Target, a HEAT repeat domain-containing protein from Pseudomonas (possibly one domain of it): MNHEQQDLIIDLVSKKTSKERLVEIFFGGEIPDGYLRRELEVALEIKDSDNVECLLIFGSVFGIAQDCADILCRLLIQDWHTSHENIARELKVFKYPGAVDYLFKAALIHHQYIASDYALGVKCIYALYEIGTDDAREKLQLLMEVDVPEMSELAVRLLNSMKK

Starting design, an 82-residue minibinder: MITLEALKKEFNLTEDQFSELKRLFFKAAQHPGRIARYLPIALFLIGKDLSPEDYDKMKKLFEKNGPELAEEVFKEIEKARK

The predicted pose of the binder on its target:
Amino acid sequence: MNHEQQDLIIDLVSKKTSKERLVEIFFGGEIPDGYLRRELEVALEIKDSDNVECLLIFGSVFGIAQDCADILCRLLIQDWHTSHENIARELKVFKYPGAVDYLFKAALIHHQYIASDYALGVKCIYALYEIGTDDAREKLQLLMEVDVPEMSELAVRLLNSMKK
Amino acid sequence: MITLEALKKEFNLTEDQFSELKRLFFKAAQHPGRIARYLPIALFLIGKDLSPEDYDKMKKLFEKNGPELAEEVFKEIEKARK
Repeated sequence: MNHEQQDLIIDLVSKKTSKERLVEIFFGGEIPDGYLRRELEVALEIKDSDNVECLLIFGSVFGIAQDCADILCRLLIQDWHTSHENIARELKVFKYPGAVDYLFKAALIHHQYIASDYALGVKCIYALYEIGTDDAREKLQLLMEVDVPEMSELAVRLLNSMKK
Repeated sequence: MITLEALKKEFNLTEDQFSELKRLFFKAAQHPGRIARYLPIALFLIGKDLSPEDYDKMKKLFEKNGPELAEEVFKEIEKARK
């Protein structure tokens, strides 16, 4: 998504344009199949934080298809953007089993822009719980041992609720 | 002179809404020439659950106090990362 397109996203959120006019200007018609995934992949390659921001806004307005799940996992562990909590939330909704290792890794990473030591970790733990595979349970067991009570206590509580 | 905590209480923001607010004000502090881009994004992301009256009130607060709120977030995060 180029700077002119990003500015149009800002116009959309400011109520200065409509969804229909944005789609007409961007595409001259309808949203192409796989557009969001391809643009997220480009944003990952060029490491453009504002592009990720605007693409996730686009997705919140027009929908985020499950074909984005793998690229969202790759973005989740990057250190150059500020969209980690939003991505963890989307992966929770997708219940994507391929995210388990990425969510576990992301739960242990700290980012400068997050004032809390646990806000991302908590979201990753909830996403692991919703995925609910044996792999996800194994990761939750490891997260019971972290030296951050907000994370370890949540992991204990959720793990106890998964089987009876 | 409004603070982030006063804003959270005034608008009864959830923890997720407050986290989004702080994130976008941090970006505004890092990129002062882009504050006009980030404040509308912040209002969009947290304003969907506000009454029309509260939405307009928050918009005016952002326009008036945005730079000061961004500075507050930046200082809070810098202190935490010493």

The site had a hydrophobic stretch (target I10, V13 and I57), an acidic patch (D50 and E53), a polar group (T82, E85 and N86) and a loop bearing Q112 and Y113. The binder met it mainly with helices 2 and 3 and the end of helix 4. All complexes were modeled, so both structures and binding outcomes are predictions, not measurements. Each round made substitutions in the template, the best design up to that point.

## Round 1

R23M+Y55V changed helices 2 and 4. R23 had formed a salt bridge with target E53, hydrogen-bonded to T82 and rested against T82 and Y113; Y55 only grazed target V13 and K15. Judged against the template, the pair was predicted to diminish binding. M23 kept the packing but neither polar bond, a plausible cost, though V55 also lost contact.

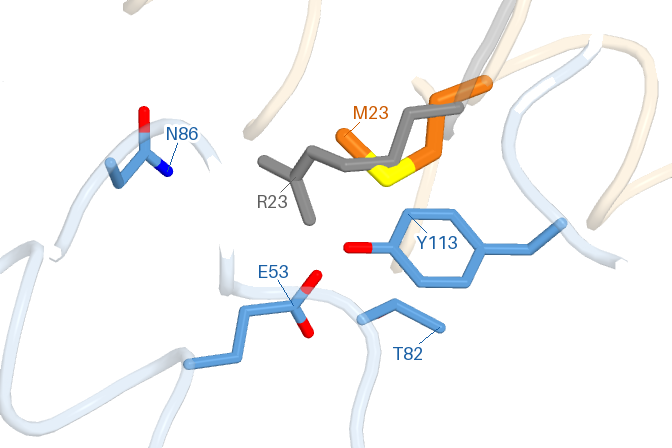
R23M near target E53, T82 and Y113, with the old side chain gray, the new one orange and target residues blue. Here and below, any dashes link polar atoms that lie close in one sampled model; a bond that most other predictions lack is treated as absent in the text.

## Round 2

L45F enlarged a helix 3 residue that had brushed target E53. Versus the template, the variant was predicted to be the weaker binder. F45 reached target I57, but binder Y38, P40 and I41 each lost a packing contact, suggesting that the ring unsettled its neighbors.

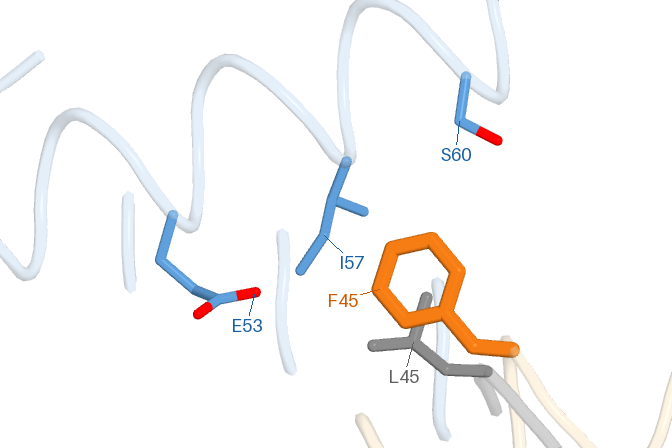
L45F near target E53, I57 and S60.

## Round 3

S19N+R23K altered two helix 2 residues, which had bonded to target E85 and to E53 and T82, respectively. The modeled result was a large impairment. K23 kept the salt bridge and bonded to the T82 backbone, but N19 lost its hydrogen bond, and binder E20 and K27 lost bonds to target N86 and D50. Positive charge alone did not appear to preserve this network.

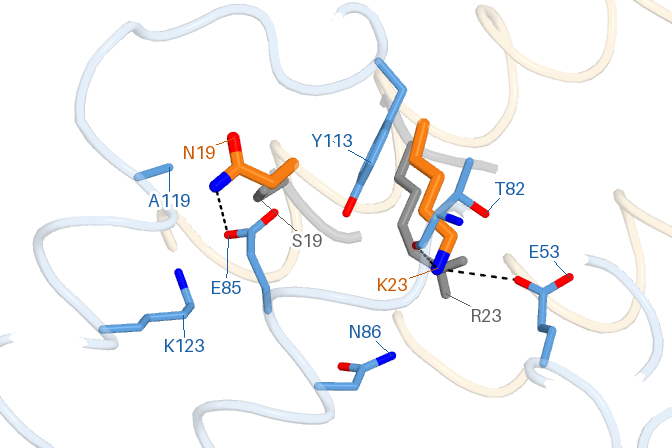
S19N+R23K near target E53, T82 and E85.

## Round 4

S19I alone replaced the serine bonded to target E85. Predicted affinity fell below the template's. I19 only skimmed target E85, A119 and K123, and no other contact changed, so the small hydroxyl side chain probably mattered.

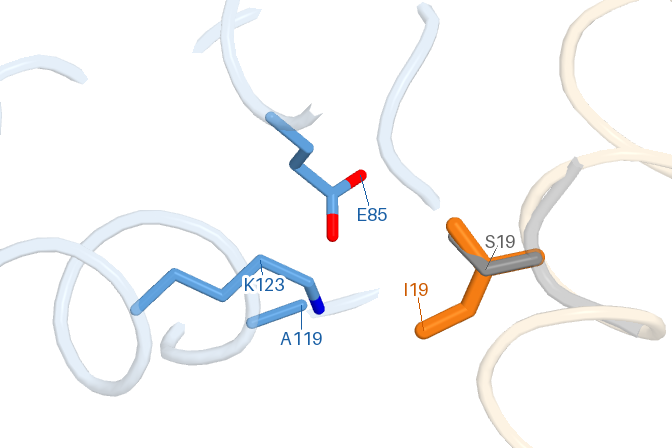
S19I near target E85, A119 and K123.

## Round 5

L45Y returned to the leucine lightly touching target E53. It was predicted to improve binding and became the template. Y45 lay against target I57, binder F44 gained target I57 and V61, and binder K48 bonded to target S60. Broader hydrophobic coverage may have helped, but phenylalanine had also reached I57, and the contacts did not explain the hydroxyl's advantage.

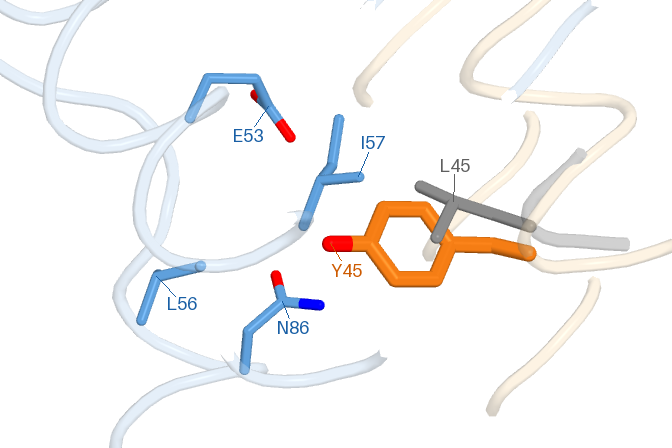
L45Y near target E53, L56 and I57.

## Round 6

L24I+R37M+Y45P+E76Q spanned three helices. R37 had bonded to target Q6 and D7 and leaned on I10, Y45 covered target I57, and L24 and E76 made glancing contacts. This variant was predicted to bind more weakly than the template. M37 touched target I10 and D50 without polar bonds, and the other three had no steady contact. Proline, which lacks a backbone NH, may also have disturbed helix 3.

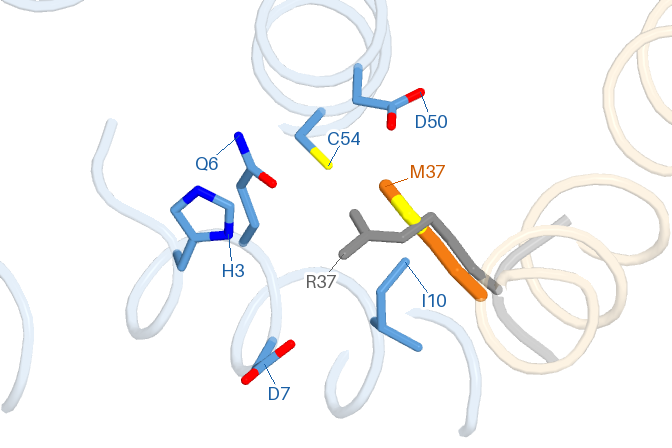
R37M near target Q6, D7, I10 and D50.

## Round 7

F26S+R37W replaced the helix 2 ring against target Y113 and the arginine at target Q6, D7 and I10. The prediction was a wash, and the template stayed. S26 nearly lost Y113, while W37 spread over target Q6, I10, D50 and C54 and hydrogen-bonded to D7. A gain may have offset a loss, or both changes may have been tolerated.

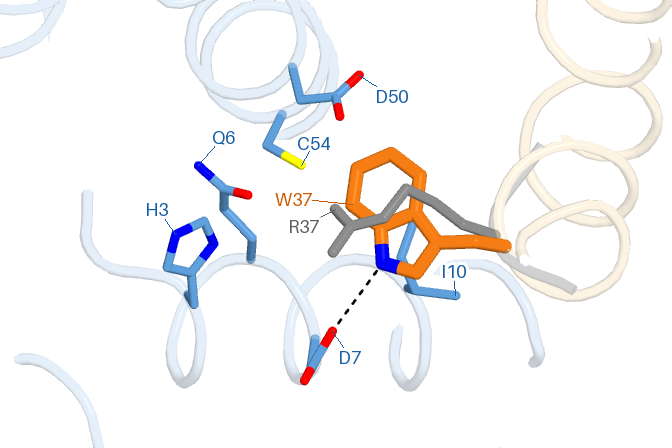
R37W near target Q6, D7, I10 and C54.

## Round 8

In L24R+P40G+F44V+I77L, the first two positions had made only light contact, F44 had covered target V13, I57, S60 and V61, and I77 had touched target A115. Predicted affinity dropped sharply, and the model could not place the binder reliably. Shrinking F44 and putting flexible glycine in helix 3 were plausible causes, but neither was isolated.

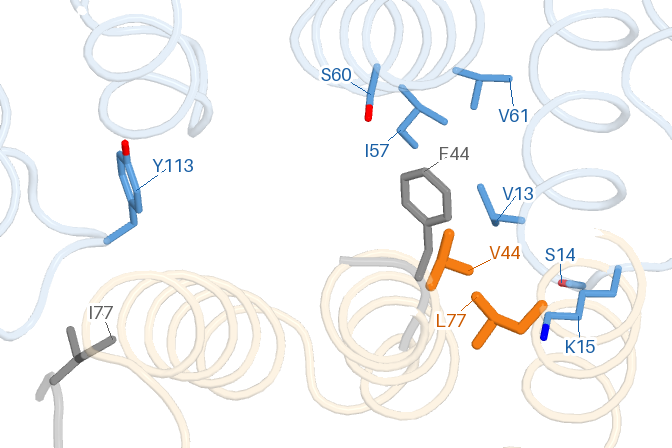
F44V+I77L laid onto the template's pose, near target V13, I57, V61 and Y113.

## Round 9

E20Q+R81N removed two charges: E20 in helix 2 had bonded to target N86, and R81 in helix 4 had rested on target Q112. The pair improved predicted binding and was carried forward. Q20 kept the bond, while N81 only brushed target H110 and Q112. A neutral amide may have been more comfortable near acidic target E53, though neither substitution was tested alone.

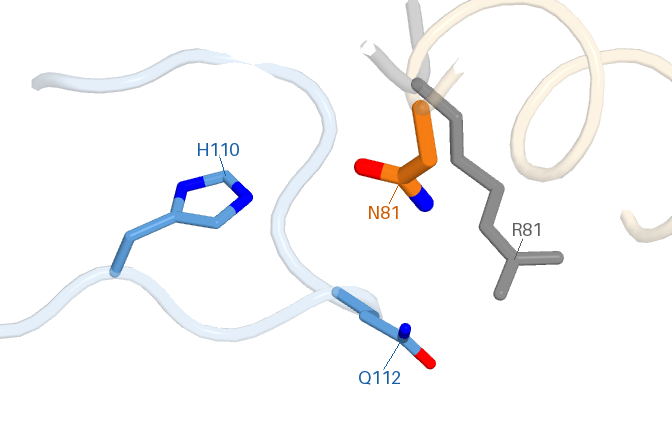
R81N near target H110 and Q112.

## Round 10

R23N+R34N replaced the arginines paired with target E53 and, from a binder loop, target D50. The variant was expected to be a weaker binder than the template. N23 bonded to target E85 instead and N34 lost contact, while binder K27 and R37 also shed salt bridges. The acidic surface seemed short of positive partners.

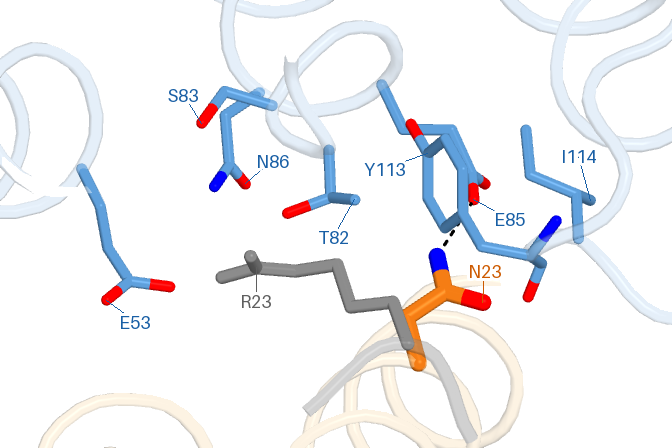
R23N near target E53, T82, E85 and Y113.

## Round 11

R23Q+L24R shifted the arginine bound to target E53 and T82 one place along, onto a position that had grazed E53. Modeling indicated a large impairment. R24 did pair with target E53, but Q23 bonded to E85 rather than T82, and binder S19 lost its E85 bond. The charge's placement apparently mattered as well as its presence.

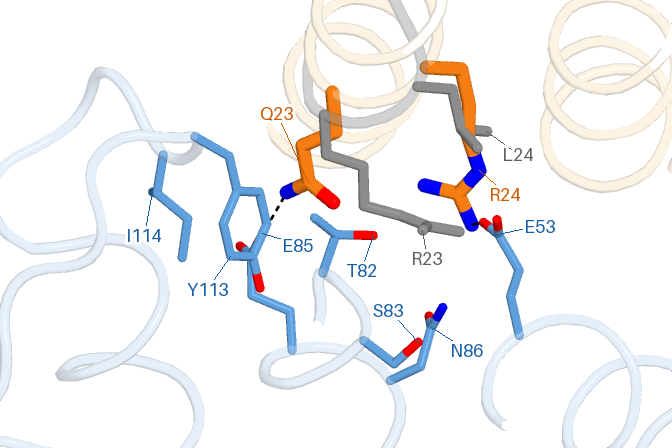
R23Q+L24R near target E53, T82 and E85.

## Round 12

R34Y replaced the loop arginine paired with target D50. Predicted affinity held about level, and the template was retained. Y34 made only marginal contact with D50, so this salt bridge looked dispensable, perhaps because binder K27 also served that acid. In hindsight, this pointed toward R23N in round 10.

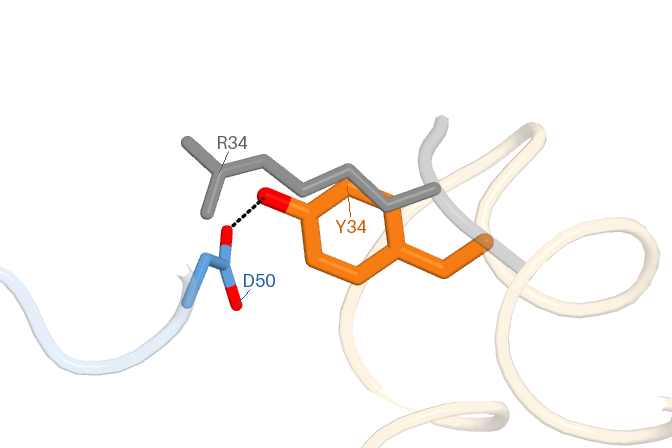
R34Y near target D50.

## Round 13

R23K+Y38F+I41F+Y45F combined a change at the arginine bound to target E53 with three in helix 3. Y38 had bonded to target D50, I41 had nestled among target I10, E53 and I57, and Y45 had covered I57. Predicted binding was greatly diminished. F41 and F45 added contacts with target C54 and N86, respectively, and K23 kept its bonds, but binder F38 and K27 no longer bonded to D50. Extra packing apparently could not make up the losses.

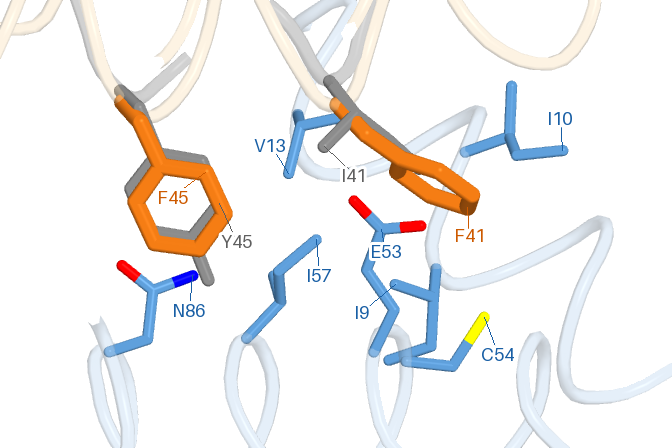
I41F+Y45F near target I10, C54, I57 and N86.

## Round 14

Q20M+I41M+Y45H+N81L altered the amide bonded to target N86, two residues covering target I57, and the light contact at target Q112. The variant was computed to be a much weaker binder. M20 lost its hydrogen bond, M41 kept its partners, and L81 settled against target Q112. H45 left target I57 to bond with E53, while binder K27 lost its E53 salt bridge, possibly through competition.

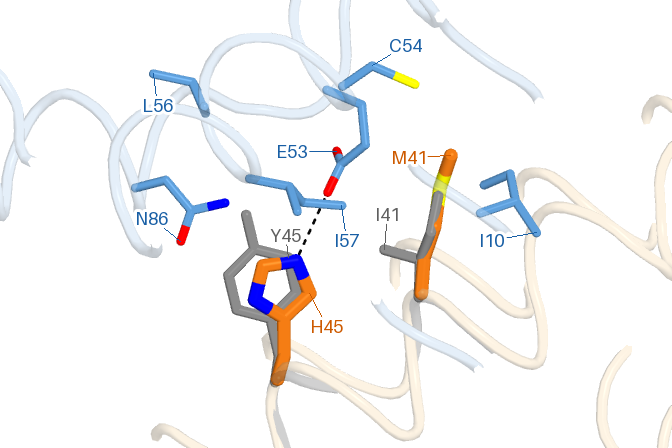
I41M+Y45H near target I10, E53 and I57.

## Round 15

F26Y+R34K+L50F+E63D changed the ring against target Q112 and Y113, the loop partner of target D50, and two residues without steady target contact, in a loop and helix 4. The set gave a predicted improvement and became the template. Y26 stayed on target Y113, K34 kept the salt bridge, and binder K27 gained a bond to target T82. F50 and D63 remained off the interface. These modest changes did not reveal which substitution helped.

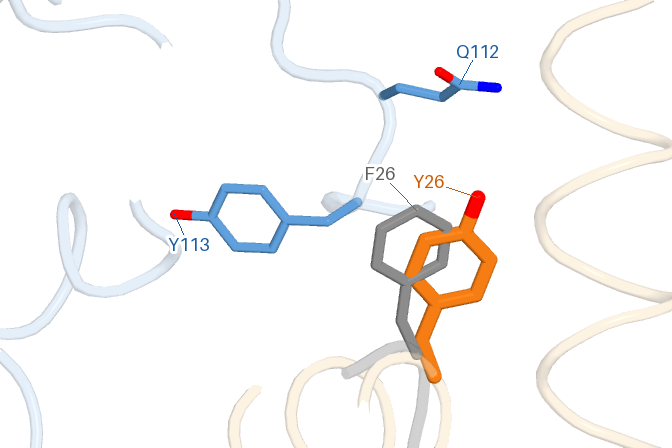
F26Y near target Q112 and Y113.

## Round 16

Y45M+E78A replaced the ring on target I57 and the helix 4 glutamate bonded to target Q112. Predicted affinity fell far below the template's. M45 only skimmed the surface, A78 lost contact, and binder K48 released target S60. Weakening two separate parts of the interface probably compounded the cost.

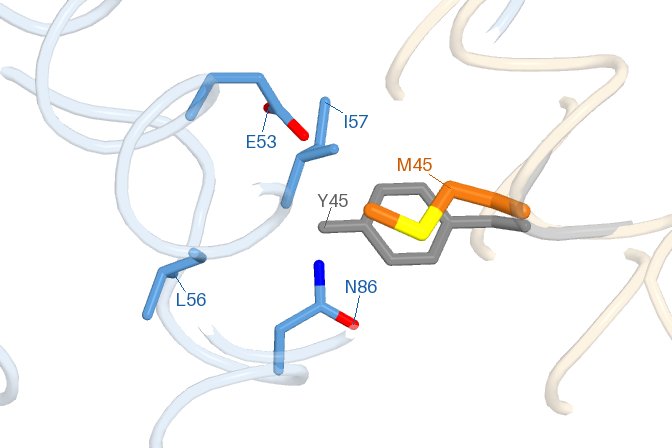
Y45M near target E53, I57 and N86.

## Round 17

K22F+R23N changed a helix 2 lysine with no steady target contact and the arginine bound to target E53 and T82. The pair was predicted to diminish binding severely. F22 found target A115, but N23 again turned to E85, and binder Q20, K27 and R37 each lost a polar bond. One new hydrophobic contact seemed poor compensation.

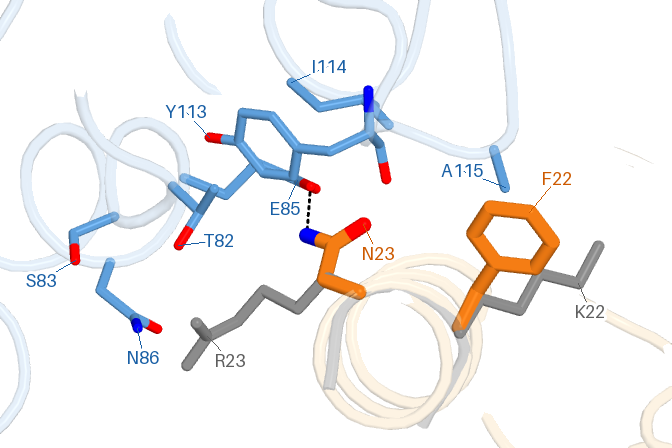
K22F+R23N near target T82, E85, Y113 and A115.

## Round 18

R23L+Y55F replaced that same arginine and a helix 4 tyrosine now resting on target K15. The variant was predicted to be a far weaker binder than the template. L23 kept only target Y113, F55 lost contact, and binder K27 let go of target D50 and T82. Leucine could supply packing but no polar bonds, which likely contributed.

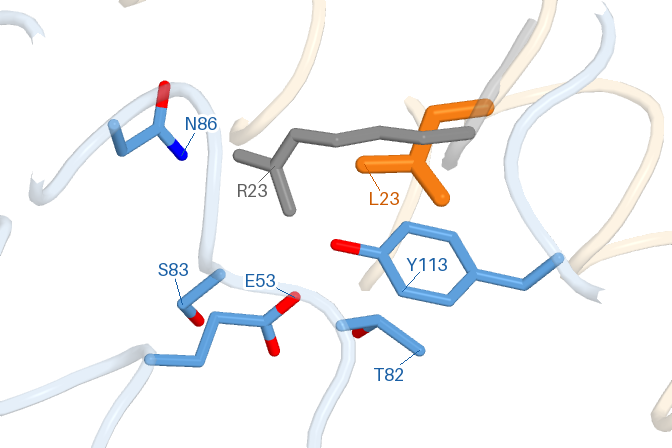
R23L near target E53, T82 and Y113.

## What the predictions favored

The best design came from round 15, carried E20Q+F26Y+R34K+L45Y+L50F+E63D+R81N, and was predicted to bind far better than the start, with a confidently modeled interface.

Final design: MITLEALKKEFNLTEDQFSQLKRLFYKAAQHPGKIARYLPIALFYIGKDFSPEDYDKMKKLFDKNGPELAEEVFKEIEKANK

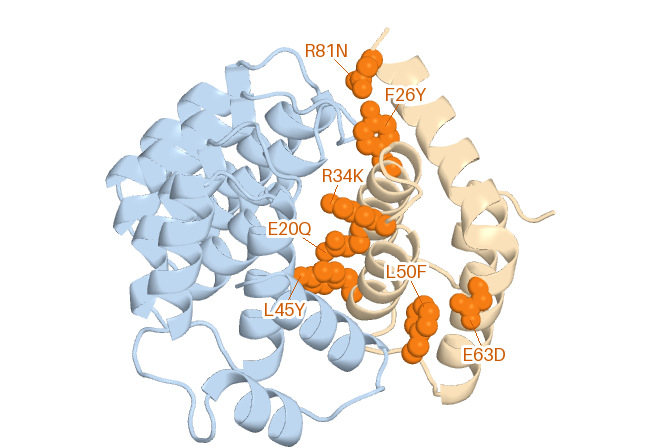
The final complex, with the target pale blue, the binder pale orange and side chains that differ from the start as orange spheres.

The predictions favored positive charge facing target D50 and E53, supplied chiefly by binder R23 and K27. Every variant replacing R23 fared worse, even with lysine, although each carried other substitutions. Arginine probably suited the spot by reaching target E53, T82 and Y113 at once. Binder position 34 was more forgiving.

Over target I10, V13, I57 and V61, the best designs kept hydrophobic I41 and F44 beside Y45, where tyrosine was favored over both leucine and phenylalanine. Around this core, they kept hydrogen bonds from binder S19 to target E85, Q20 to N86, Y38 to D50 and E78 to Q112, though only the serine was tested alone.

The predictions argued against replacing R23, putting a bulky hydrophobe at 19, shrinking the rings at 44 and 45, or trading polar bonds around the acidic patch for extra packing.